# Shaping a minibinder against the oxidoreductase MSMEI_2347

The surface this binder covers is mostly loops, with a few helix and strand residues among them, and it mixes aromatic, polar and charged side chains. It belongs to the putative oxidoreductase MSMEI_2347 from Actinomycetes. None of these binders has been made or tested, so every structure and binding effect is a computed prediction.

Target sequence: MTHIPMIDLNDGTKIPQLGFGVFQIPPEETASAVKAALDIGYRHIDTAEMYQNEKGVGQGVRDAGVDRSEVYITSKLNNGFHKPDDARRAFDGTLSALGFDYVDLFLIHWPLPTLYDGDFVSTWKVLEEFKNDGRARSIGVSNFQVAHLQRLADETDTVPAVNQIEVHPYFANNEVRDYGRQHGIATEAWSPIAQGKVLGDDVVTRIAEATGKSPAQVVLRWHIQRGDIVFPKSVTLQRIKDNFGLFDFELGDADFEALSALDKGEAGRIGPNPDTFDYVPE

Starting binder, 70 residues: LRGLEPGSAEYRLALHMMPFFISYARWYRRKNGQDVPVRELVKAFLIYMNVELPPEETERLIVAFMDLDL

This is the structural model for those sequences.
């Protein structure tokens, strides 16, 4: 059984560095995928209310028969529920959908600085309530830029345990990541393989050929070695297995540096800019 | 849905994506004053719903929704 490294969080808890990310698919298919990942050996599941799959995640964990305390589950607050009473009701809904009485990590999904009068601080204070009452063992944020993180530091008492942000070789997002590390905030990477765009890069394919690993494994191993927490998404059994196989090889310094040199700064960003993103689901 | 077999896993996924597509398309029109291009709609789903698909599977989804009127 491969042993997944654990990352120490700033609140004294630990999170598995490799997780399994779920996405918006029918609950039955979500449950099957989660069960398959747990059967392979994953112990960290990343989801969100906006993915509309929390019921399937809960069912998959129960179907796998793994003790709830052995599985690290993350969910995230839907963009429509930043107002404090809405956030409280949404969190109740998340626990009900999962079928558990706690989550290991709960995140504000997007800062939405142009909505809610720019007030994500009151939202964060509600998450502090969830941490204080034990229903969220850790709380964190997603898509927060340096200025957003500084505002939480200035106006609240709890430093986020993580910040889940876009990170891949074409957009290393080092400004936000470095701020986080300086302040005890772990980085979780979404779109870790740039939606596949990086897999055809000559640097990636050369290393994959030399190591006998897939391009995806090479890029995911790069994240592991730089300290990112990753949770690649897949519903195919083979891809779920391949993404788990990151700990039987290492990238040498030259290869790691070559991958890191692919960074294009903001030109490499493929997702929306968190300073202006304001999509709210209906 | 063009190119997808009714009852298949891909067909069921496409139908499950429709609530997001409708919501995003309405938001996009309010924000931009134009209908969302299908390619942008699929891209938005993959990124905002944190989905990683191979490029060839992504292209199949784009083709499947090419005639969608939202």
């Amino acid at each position: 059984m491969t042993h997944i490294p654990m990352i120490d969080l700033n609140d004294g808890t630990k999170i598995p560095q490799l997780g399994f990310g779920v996405f918006q698919i029918p609950p039955e298919e979500t449950a099957s995928a989660v069960k398959a990942a747990l059967d392979i050996g994953y112990r960290h599941i990343d989801t969100a209310e906006m993915y509309q799959n929390e019921k399937g995640v809960g069912q998959g964990v129960r179907d796998a028969g793994v003790d709830r305390s052995e599985v690290y589950i993350t969910s995230k607050l839907n963009n429509g529920f930043h107002k404090p009473d809405d956030a409280r009701r949404a969190f109740d809904g998340t626990l009900s959908a999962l079928g558990f009485d706690y989550v290991d990590l709960f995140l504000i999904h997007w800062p939405l600085p142009t909505l809610y009068d720019g007030d994500f601080v009151s939202t964060w204070k509600v998450l502090e309530e969830f941490k204080n009452d034990g229903r969220a063992r850790s709380i964190g944020v997603s898509n927060f830029q340096v200025a957003h993180l500084q505002r939480l530091a200035d106006e609240t008492d709890t430093v986020p345990a993580v910040n889940q942000i876009e990170v891949h070789p074409y957009f290393a997002n080092n400004e936000v990541r470095d701020y986080g590390r300086q302040h005890g905030i772990a980085t979780e990477a979404w779109s870790p393989i740039a939606q596949g765009k990086v897999l055809g890069d000559d640097v990636v394919t050369r290393i994959a050929e030399a190591t006998g690993k897939s391009p995806a494994q090479v890029v995911l191993r790069w994240h592991i070695q730089r300290g990112d927490i990753v949770f690649p998404k897949s519903v195919t059994l083979q891809r779920i297995k391949d993404n788990f196989g990151l700990f039987d090889f290492e990238l040498g310094d030259a290869d790691f540096e070559a991958l890191s040199a692919l960074d294009k700064g903001e030109a490499g960003r493929i997702g929306p800019n968190p300073d202006t993103f304001d999509y709210v689901p209906e | 849905l063009r190119g997808l077999e009714p009852g298949s896993a891909e067909y069921r996924l496409a139908l499950h994506m429709m609530p997001f597509f409708i919501s995003y398309a309405r938001w996009y029109r309010r924000k931009n004053g134009q209908d969302v291009p299908v390619r942008e709609l699929v891209k938005a789903f993959l990124i905002y719903m944190n989905v990683e698909l191979p490029p060839e599977e992504t292209e199949r989804l784009i083709v499947a929704f090419m005639d969608l009127d939202l």

Each design makes one mutation in the template, the best binder so far. The starting binder is the first template.

## The binder's tail and the patch around target Gln24

Q: Binder Asp69, in the tail, has no lasting contact with the target. Does Asp69→Glu leave the predicted affinity intact?

A: Yes, it is about the same, and the template stays. Glu69 is also free of the target, as might be expected of a conservative swap outside the interface. Binder Glu52 gains a hydrogen bond to the backbone of target Ile193, without evident benefit.

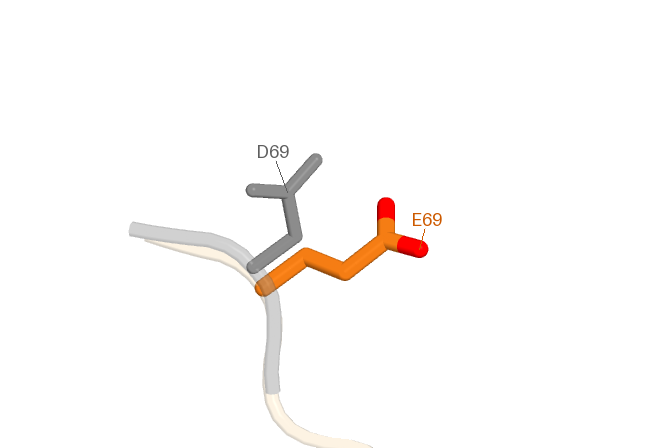
Asp69→Glu, with the old side chain gray and the new one orange; target residues, blue in close-ups, are too distant to appear here. Only one of the repeated predictions is pictured each time, with dashes for its possible hydrogen bonds; only those that persist from model to model count as bonds in the text.

Q: Binder Phe45, in helix 2, rests against target Gln24. Will the target be bound less tightly after Phe45→Trp?

A: No, about equally tightly in the prediction, so Phe45 stays. Trp45 hydrogen-bonds to Gln24, apparently trading one contact for another of similar worth.

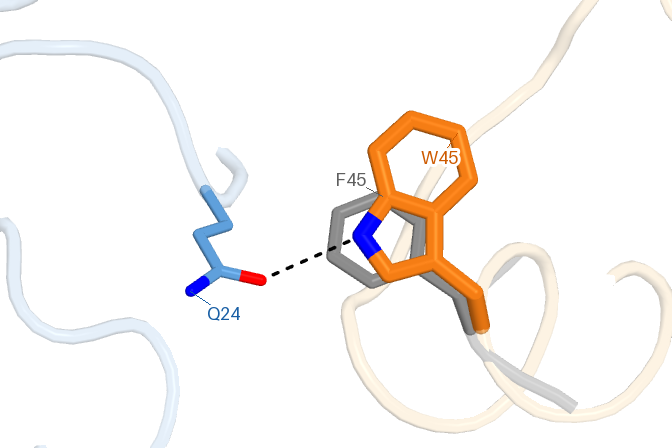
Phe45→Trp beside target Gln24.

Q: Binder His16, in helix 1, lies against target Gln24, Ile25 and Pro26, with hydrogen bonds to Gln24 and Ile25. Tell me whether His16→Phe affects how the binder binds the target.

A: It doesn't appear to in the model, and His16 stays. Phe16 loses those hydrogen bonds and touches target Ile25 and Gln52. Gains elsewhere, including a hydrogen bond from binder Asn50 to target Gln164, may compensate.

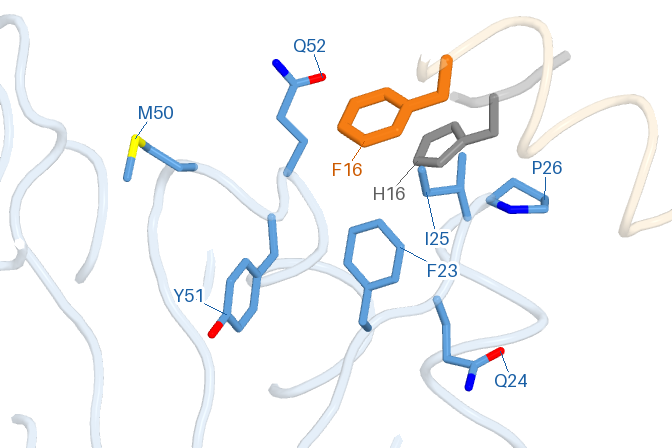
His16→Phe with target Gln24, Ile25, Pro26 and Gln52.

## The target's aromatic patch and its Ser191 loop

Q: Binder Tyr48, in helix 2, sits against target Pro272 and Phe277. Does Tyr48→Arg leave affinity intact?

A: No, predicted affinity drops sharply, and the mutation is discarded. The binder can no longer be placed reliably, so its new contacts are unknown. A flexible, charged side chain is probably a poor substitute for a ring against these nonpolar partners.

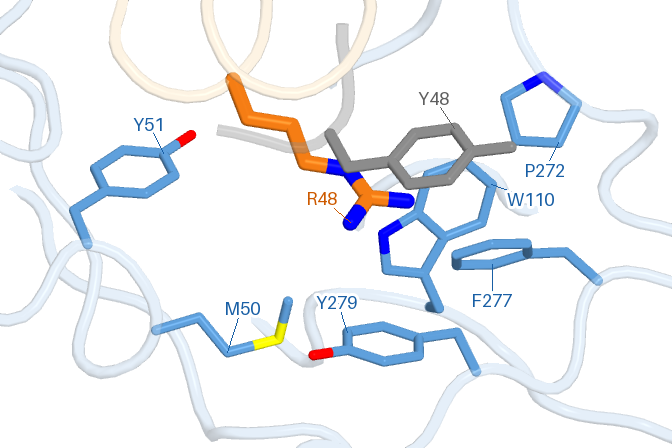
Tyr48→Arg laid onto the template's pose, near target Pro272, Phe277 and Tyr279.

Q: Binder Glu52, in the loop after helix 2, nestles against target Ser191, Ile193 and Gln195. Will the target be bound less tightly after Glu52→Arg?

A: Yes, far less tightly by prediction, so Glu52 stays. No dependable bound arrangement emerges. Arginine may be too long for this spot, and its charge may be unwelcome near target Lys233 and Arg239.

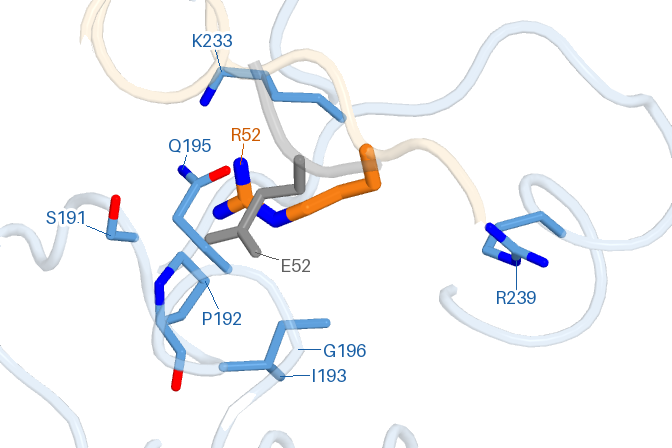
Glu52→Arg laid onto the template's pose, with target Ser191, Ile193, Gln195, Lys233 and Arg239.

Q: Binder Tyr24, in helix 1, leans on target Tyr279. Tell me whether Tyr24→Arg affects binding.

A: It seems to: modelled binding weakens greatly, and the template is unchanged. The binder's position becomes uncertain. Losing the contact between aromatic rings is a plausible cause.

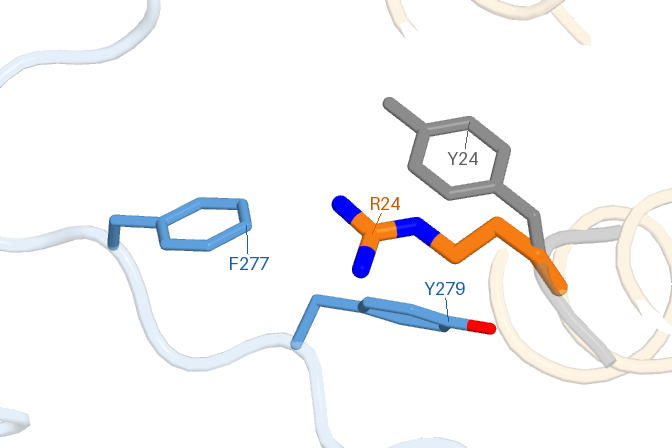
Tyr24→Arg laid onto the template's pose, beside target Phe277 and Tyr279.

Q: Binder Glu52 still lies along target Ser191, Ile193 and Gln195. Does Glu52→Ile leave affinity intact?

A: No, predicted affinity drops, though less than with arginine, and Glu52 stays. Again the complex is too uncertain to read contacts from. Since a neutral, branched replacement also does harm, this target loop probably favors the carboxylate itself.

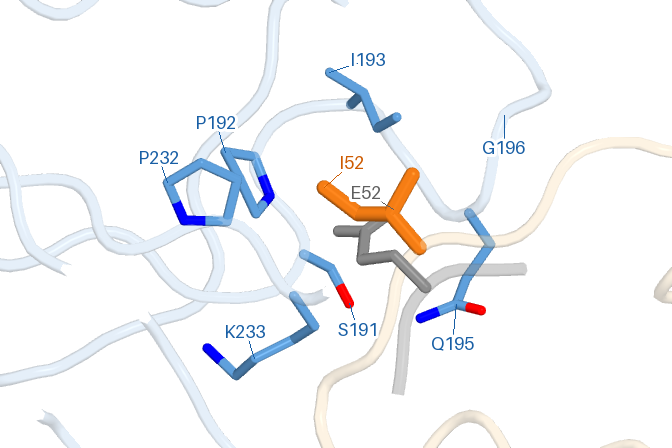
Glu52→Ile laid onto the template's pose, with target Ser191, Ile193 and Gln195.

## Binder helix 1 and the N-terminus

Q: Binder Leu13, in helix 1, only grazes target Gln24 and Ile25. Will the target be bound less tightly after Leu13→Arg?

A: No, it is predicted to be bound far more tightly, and this design becomes the template. Arg13 lies against target Ile25 and Val235 and forms a salt bridge with Glu29. Arginine likely suits the site because its long stem can cover nonpolar surface while its tip reaches the acid. Nearby, binder Met17 gains contact with target Phe23 and Gln24, and binder Phe20 moves from target Tyr279 to Gln24.

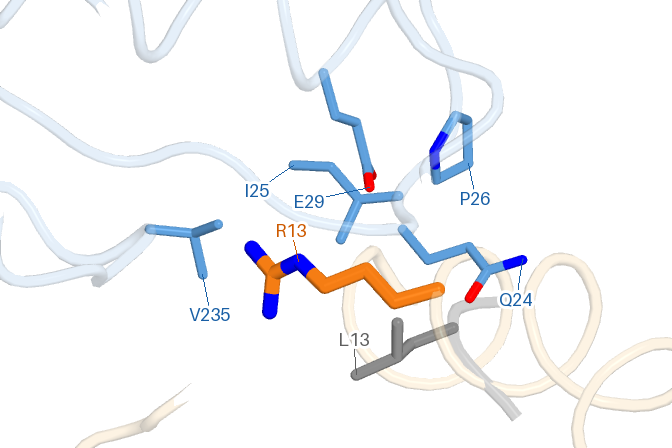
Leu13→Arg with target Ile25, Glu29 and Val235.

Q: In this template, binder Tyr24 touches target Phe277 and Tyr279. Tell me whether Tyr24→Glu affects binding.

A: It seems to: computed binding is much weaker, so Tyr24 stays. The model cannot settle where the binder sits. With either charge faring badly here, the missing ring is the likelier explanation.

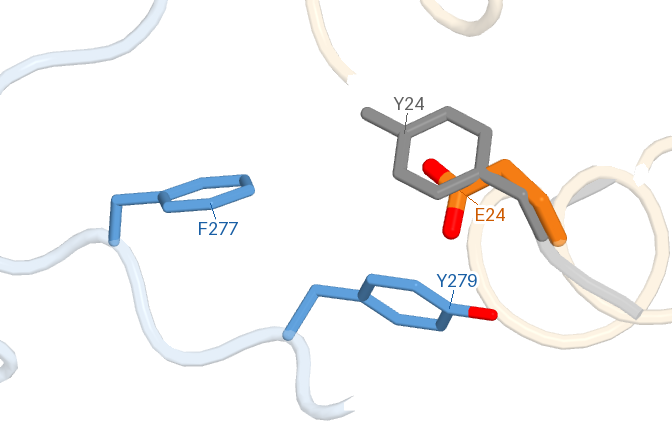
Tyr24→Glu laid onto the template's pose, beside target Phe277 and Tyr279.

Q: Binder Leu1, at the N-terminus, makes no persistent target contact. Does Leu1→Met leave affinity intact?

A: No, predicted affinity actually increases, and Met1 joins Arg13 in the template. Met1 has no stable partner on the target either, so the contacts do not explain the gain.

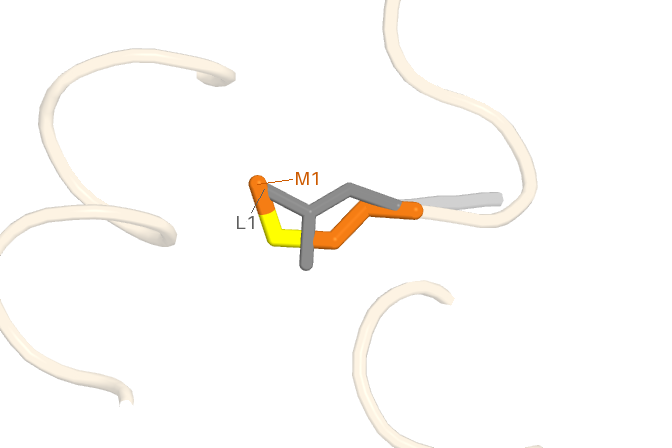
Leu1→Met, with no target residue near enough to draw.

## Around target Trp190 and Arg239

Q: Binder Ile47, in helix 2, fits against target Trp190 and Gln195. Will the target be bound less tightly after Ile47→Phe?

A: Yes, less tightly in the model, and Ile47 stays. Phe47 keeps Gln195 but exchanges Trp190 for target Ile270. Binder Tyr48 and Met49 lose their backbone hydrogen bonds to target Trp110 and His109, respectively, suggesting that the larger ring unseats its neighbors.

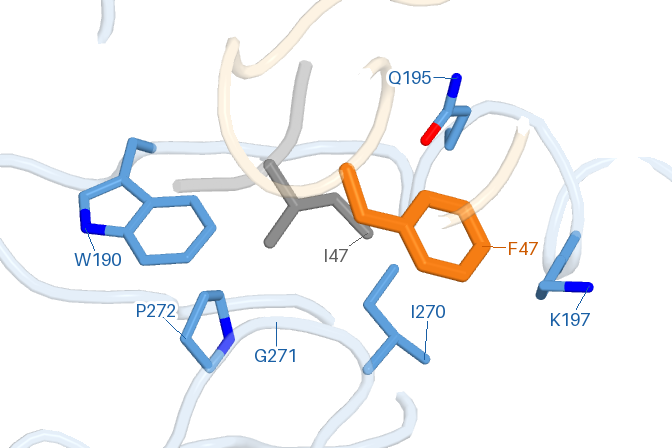
Ile47→Phe with target Trp190, Gln195 and Ile270.

Q: Binder Glu56, in helix 3, forms a salt bridge with target Arg239. Tell me whether Glu56→Lys affects binding.

A: It seems to: predicted binding weakens, so Glu56 stays. Lys56 finds no lasting partner on the target. The reversal removes the bridge and probably adds repulsion.

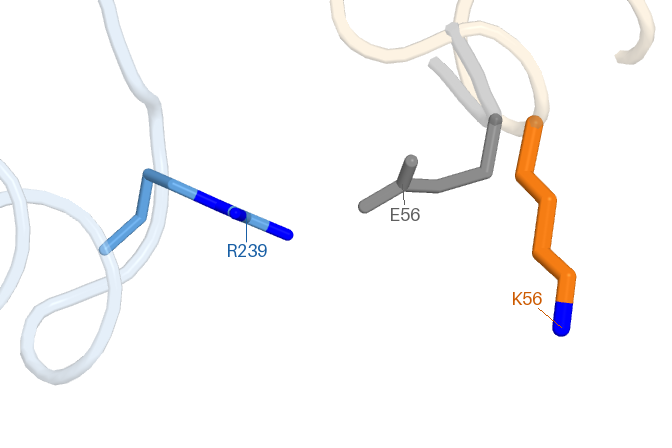
Glu56→Lys beside target Arg239.

## The target loops bearing Gln24 and Gln195

Q: Binder His16 now rests on target Gln24, Ile25 and Pro26. Does His16→Tyr leave affinity intact?

A: Yes, computed affinity is essentially intact, and the template stays. Tyr16 also reaches target Phe23 and Pro27 and hydrogen-bonds to the backbone of Tyr51. Losses elsewhere, such as binder Ile47 leaving target Trp190, may cancel the benefit of this wider contact.

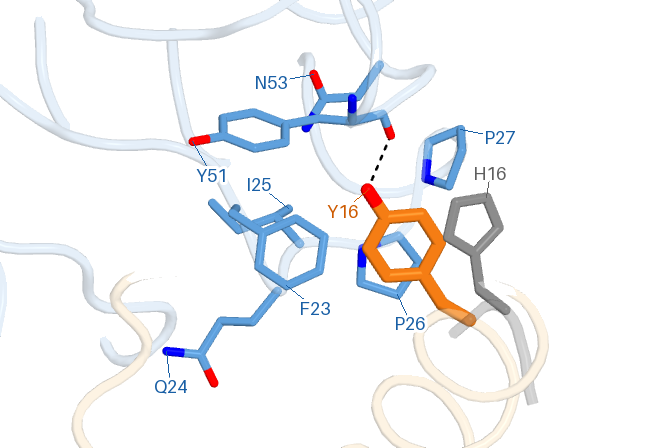
His16→Tyr with target Phe23 through Pro27 and Tyr51.

Q: Binder Glu52 now touches target Ser191, Pro192, Ile193 and Gln195, and hydrogen-bonds to the backbone of Ile193, Ala194 and Gln195. Will the target be bound less tightly after Glu52→Lys?

A: Yes, weaker binding is predicted, and Glu52 stays. Lys52 merely brushes target Gln195 and Gly196. The binder shifts, and its Arg13 loses target Ile25, Glu29 and Val235. A carboxylate can accept hydrogen bonds from backbone NH groups, while lysine, arginine and isoleucine side chains cannot, which may explain why each fares poorly.

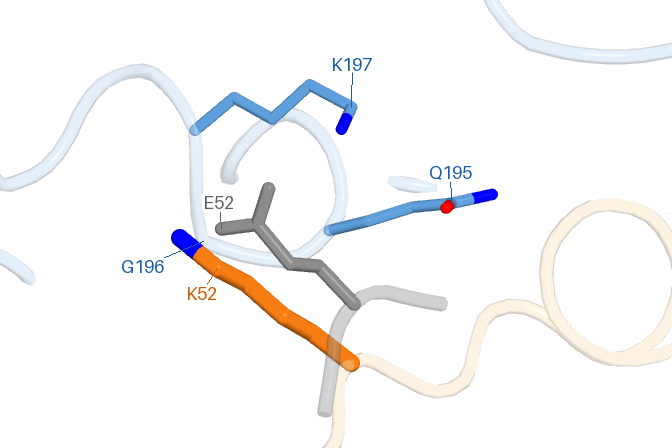
Glu52→Lys with the template laid onto the new pose, near target Gln195, Gly196 and Lys197.

Q: Binder Phe20, in helix 1, contacts target Gln24 and Gln52. Tell me whether Phe20→Ile affects binding.

A: It doesn't appear to in the prediction, and Phe20 stays. Ile20 makes only glancing contact with target Met50, Gln52 and Tyr279. Binder His16 gains hydrogen bonds to the backbone of target Ile25 and Tyr51, perhaps making up for the lost ring.

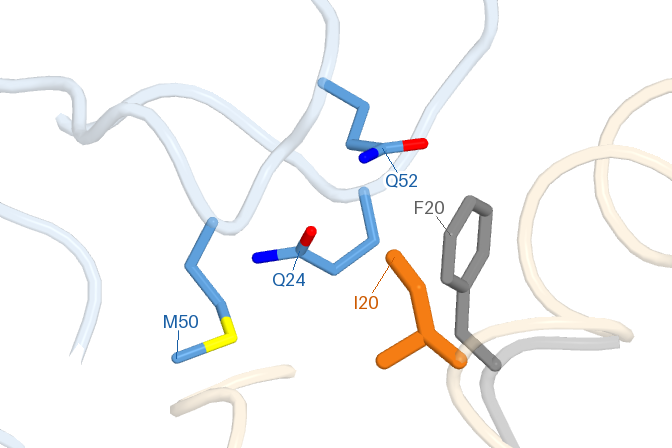
Phe20→Ile with target Gln24, Met50 and Gln52.

## Around target Glu29 and Phe277

Q: Binder Arg13 lies against target Ile25 and Val235 and pairs with the charge of Glu29. Does Arg13→Met leave affinity intact?

A: No, predicted affinity falls steeply, so Arg13 stays. Met13 touches target Phe23, Gln24, Ile25 and Pro26, but the salt bridge and the Val235 contact are gone, and binder Met17 leaves target Phe23 and Gln24. With leucine and methionine both far behind arginine, nonpolar contact alone seems insufficient here.

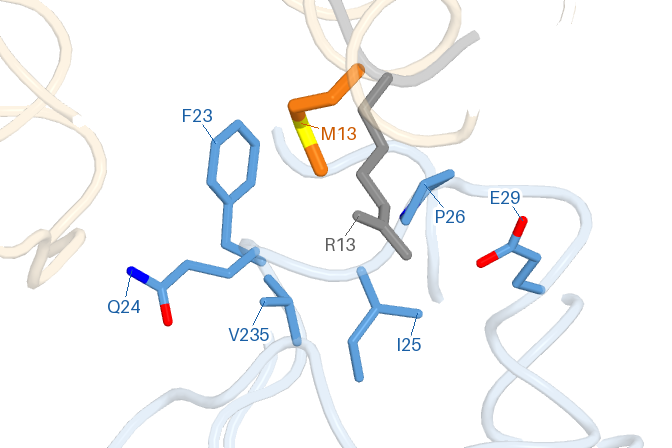
Arg13→Met with target Phe23 through Pro26, Glu29 and Val235.

Q: Binder Tyr48 now sits against target Met50, Phe277 and Tyr279, with a backbone hydrogen bond to Trp110. Will the target be bound less tightly after Tyr48→Phe?

A: Yes, less tightly as modelled, and Tyr48 stays. Phe48 touches the same residues but lacks the bond to Trp110. The side chains differ only by a hydroxyl, so that group probably supports the bond, directly or by positioning the residue.

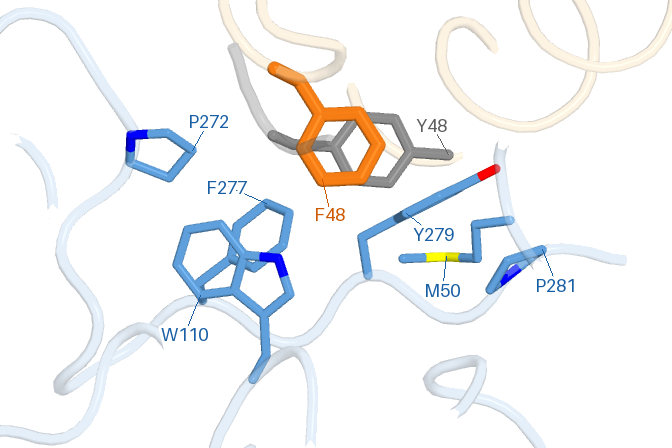
Tyr48→Phe with target Met50, Trp110, Phe277 and Tyr279.

## The whole interface

The best design carries Leu1→Met and Leu13→Arg, and is predicted to bind far better than the starting binder.

Final sequence: MRGLEPGSAEYRRALHMMPFFISYARWYRRKNGQDVPVRELVKAFLIYMNVELPPEETERLIVAFMDLDL

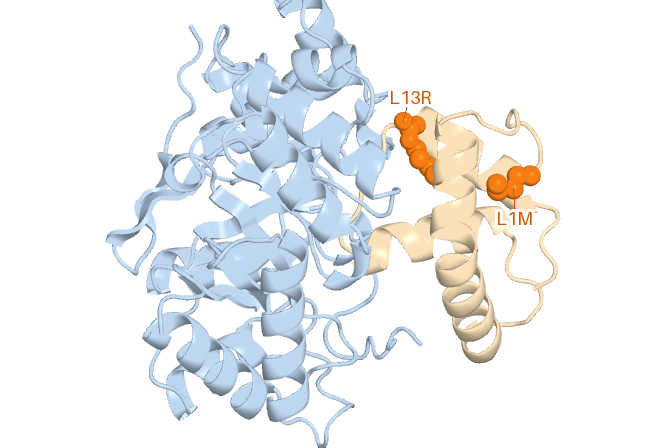
The final complex, with the target pale blue, the binder pale orange, and the side chains from Leu1→Met and Leu13→Arg as orange spheres.

The predictions favor a binder that combines well-placed charges with aromatic packing. Binder position 13 does best with arginine, which spans target Ile25 and Val235 and pairs with Glu29. Position 52 favors glutamate, accepting hydrogen bonds from the target backbone at Ile193 to Gln195, and position 56 favors an acid facing target Arg239. Tyrosines at binder positions 24 and 48 suit the patch around target Phe277 and Tyr279, with the hydroxyl apparently useful at 48. Position 47 prefers isoleucine to a bulkier ring beside target Trp190.

There is more latitude at binder positions 16 and 45, which accept other aromatic side chains, at 20, which accepts isoleucine, and at 69, which accepts either acid. Methionine is favored at position 1 for no visible reason. The predictions argue against a purely nonpolar residue at 13, a charge in place of either tyrosine, extra bulk at 47, a positive charge at 56, and loss of the carboxylate at 52.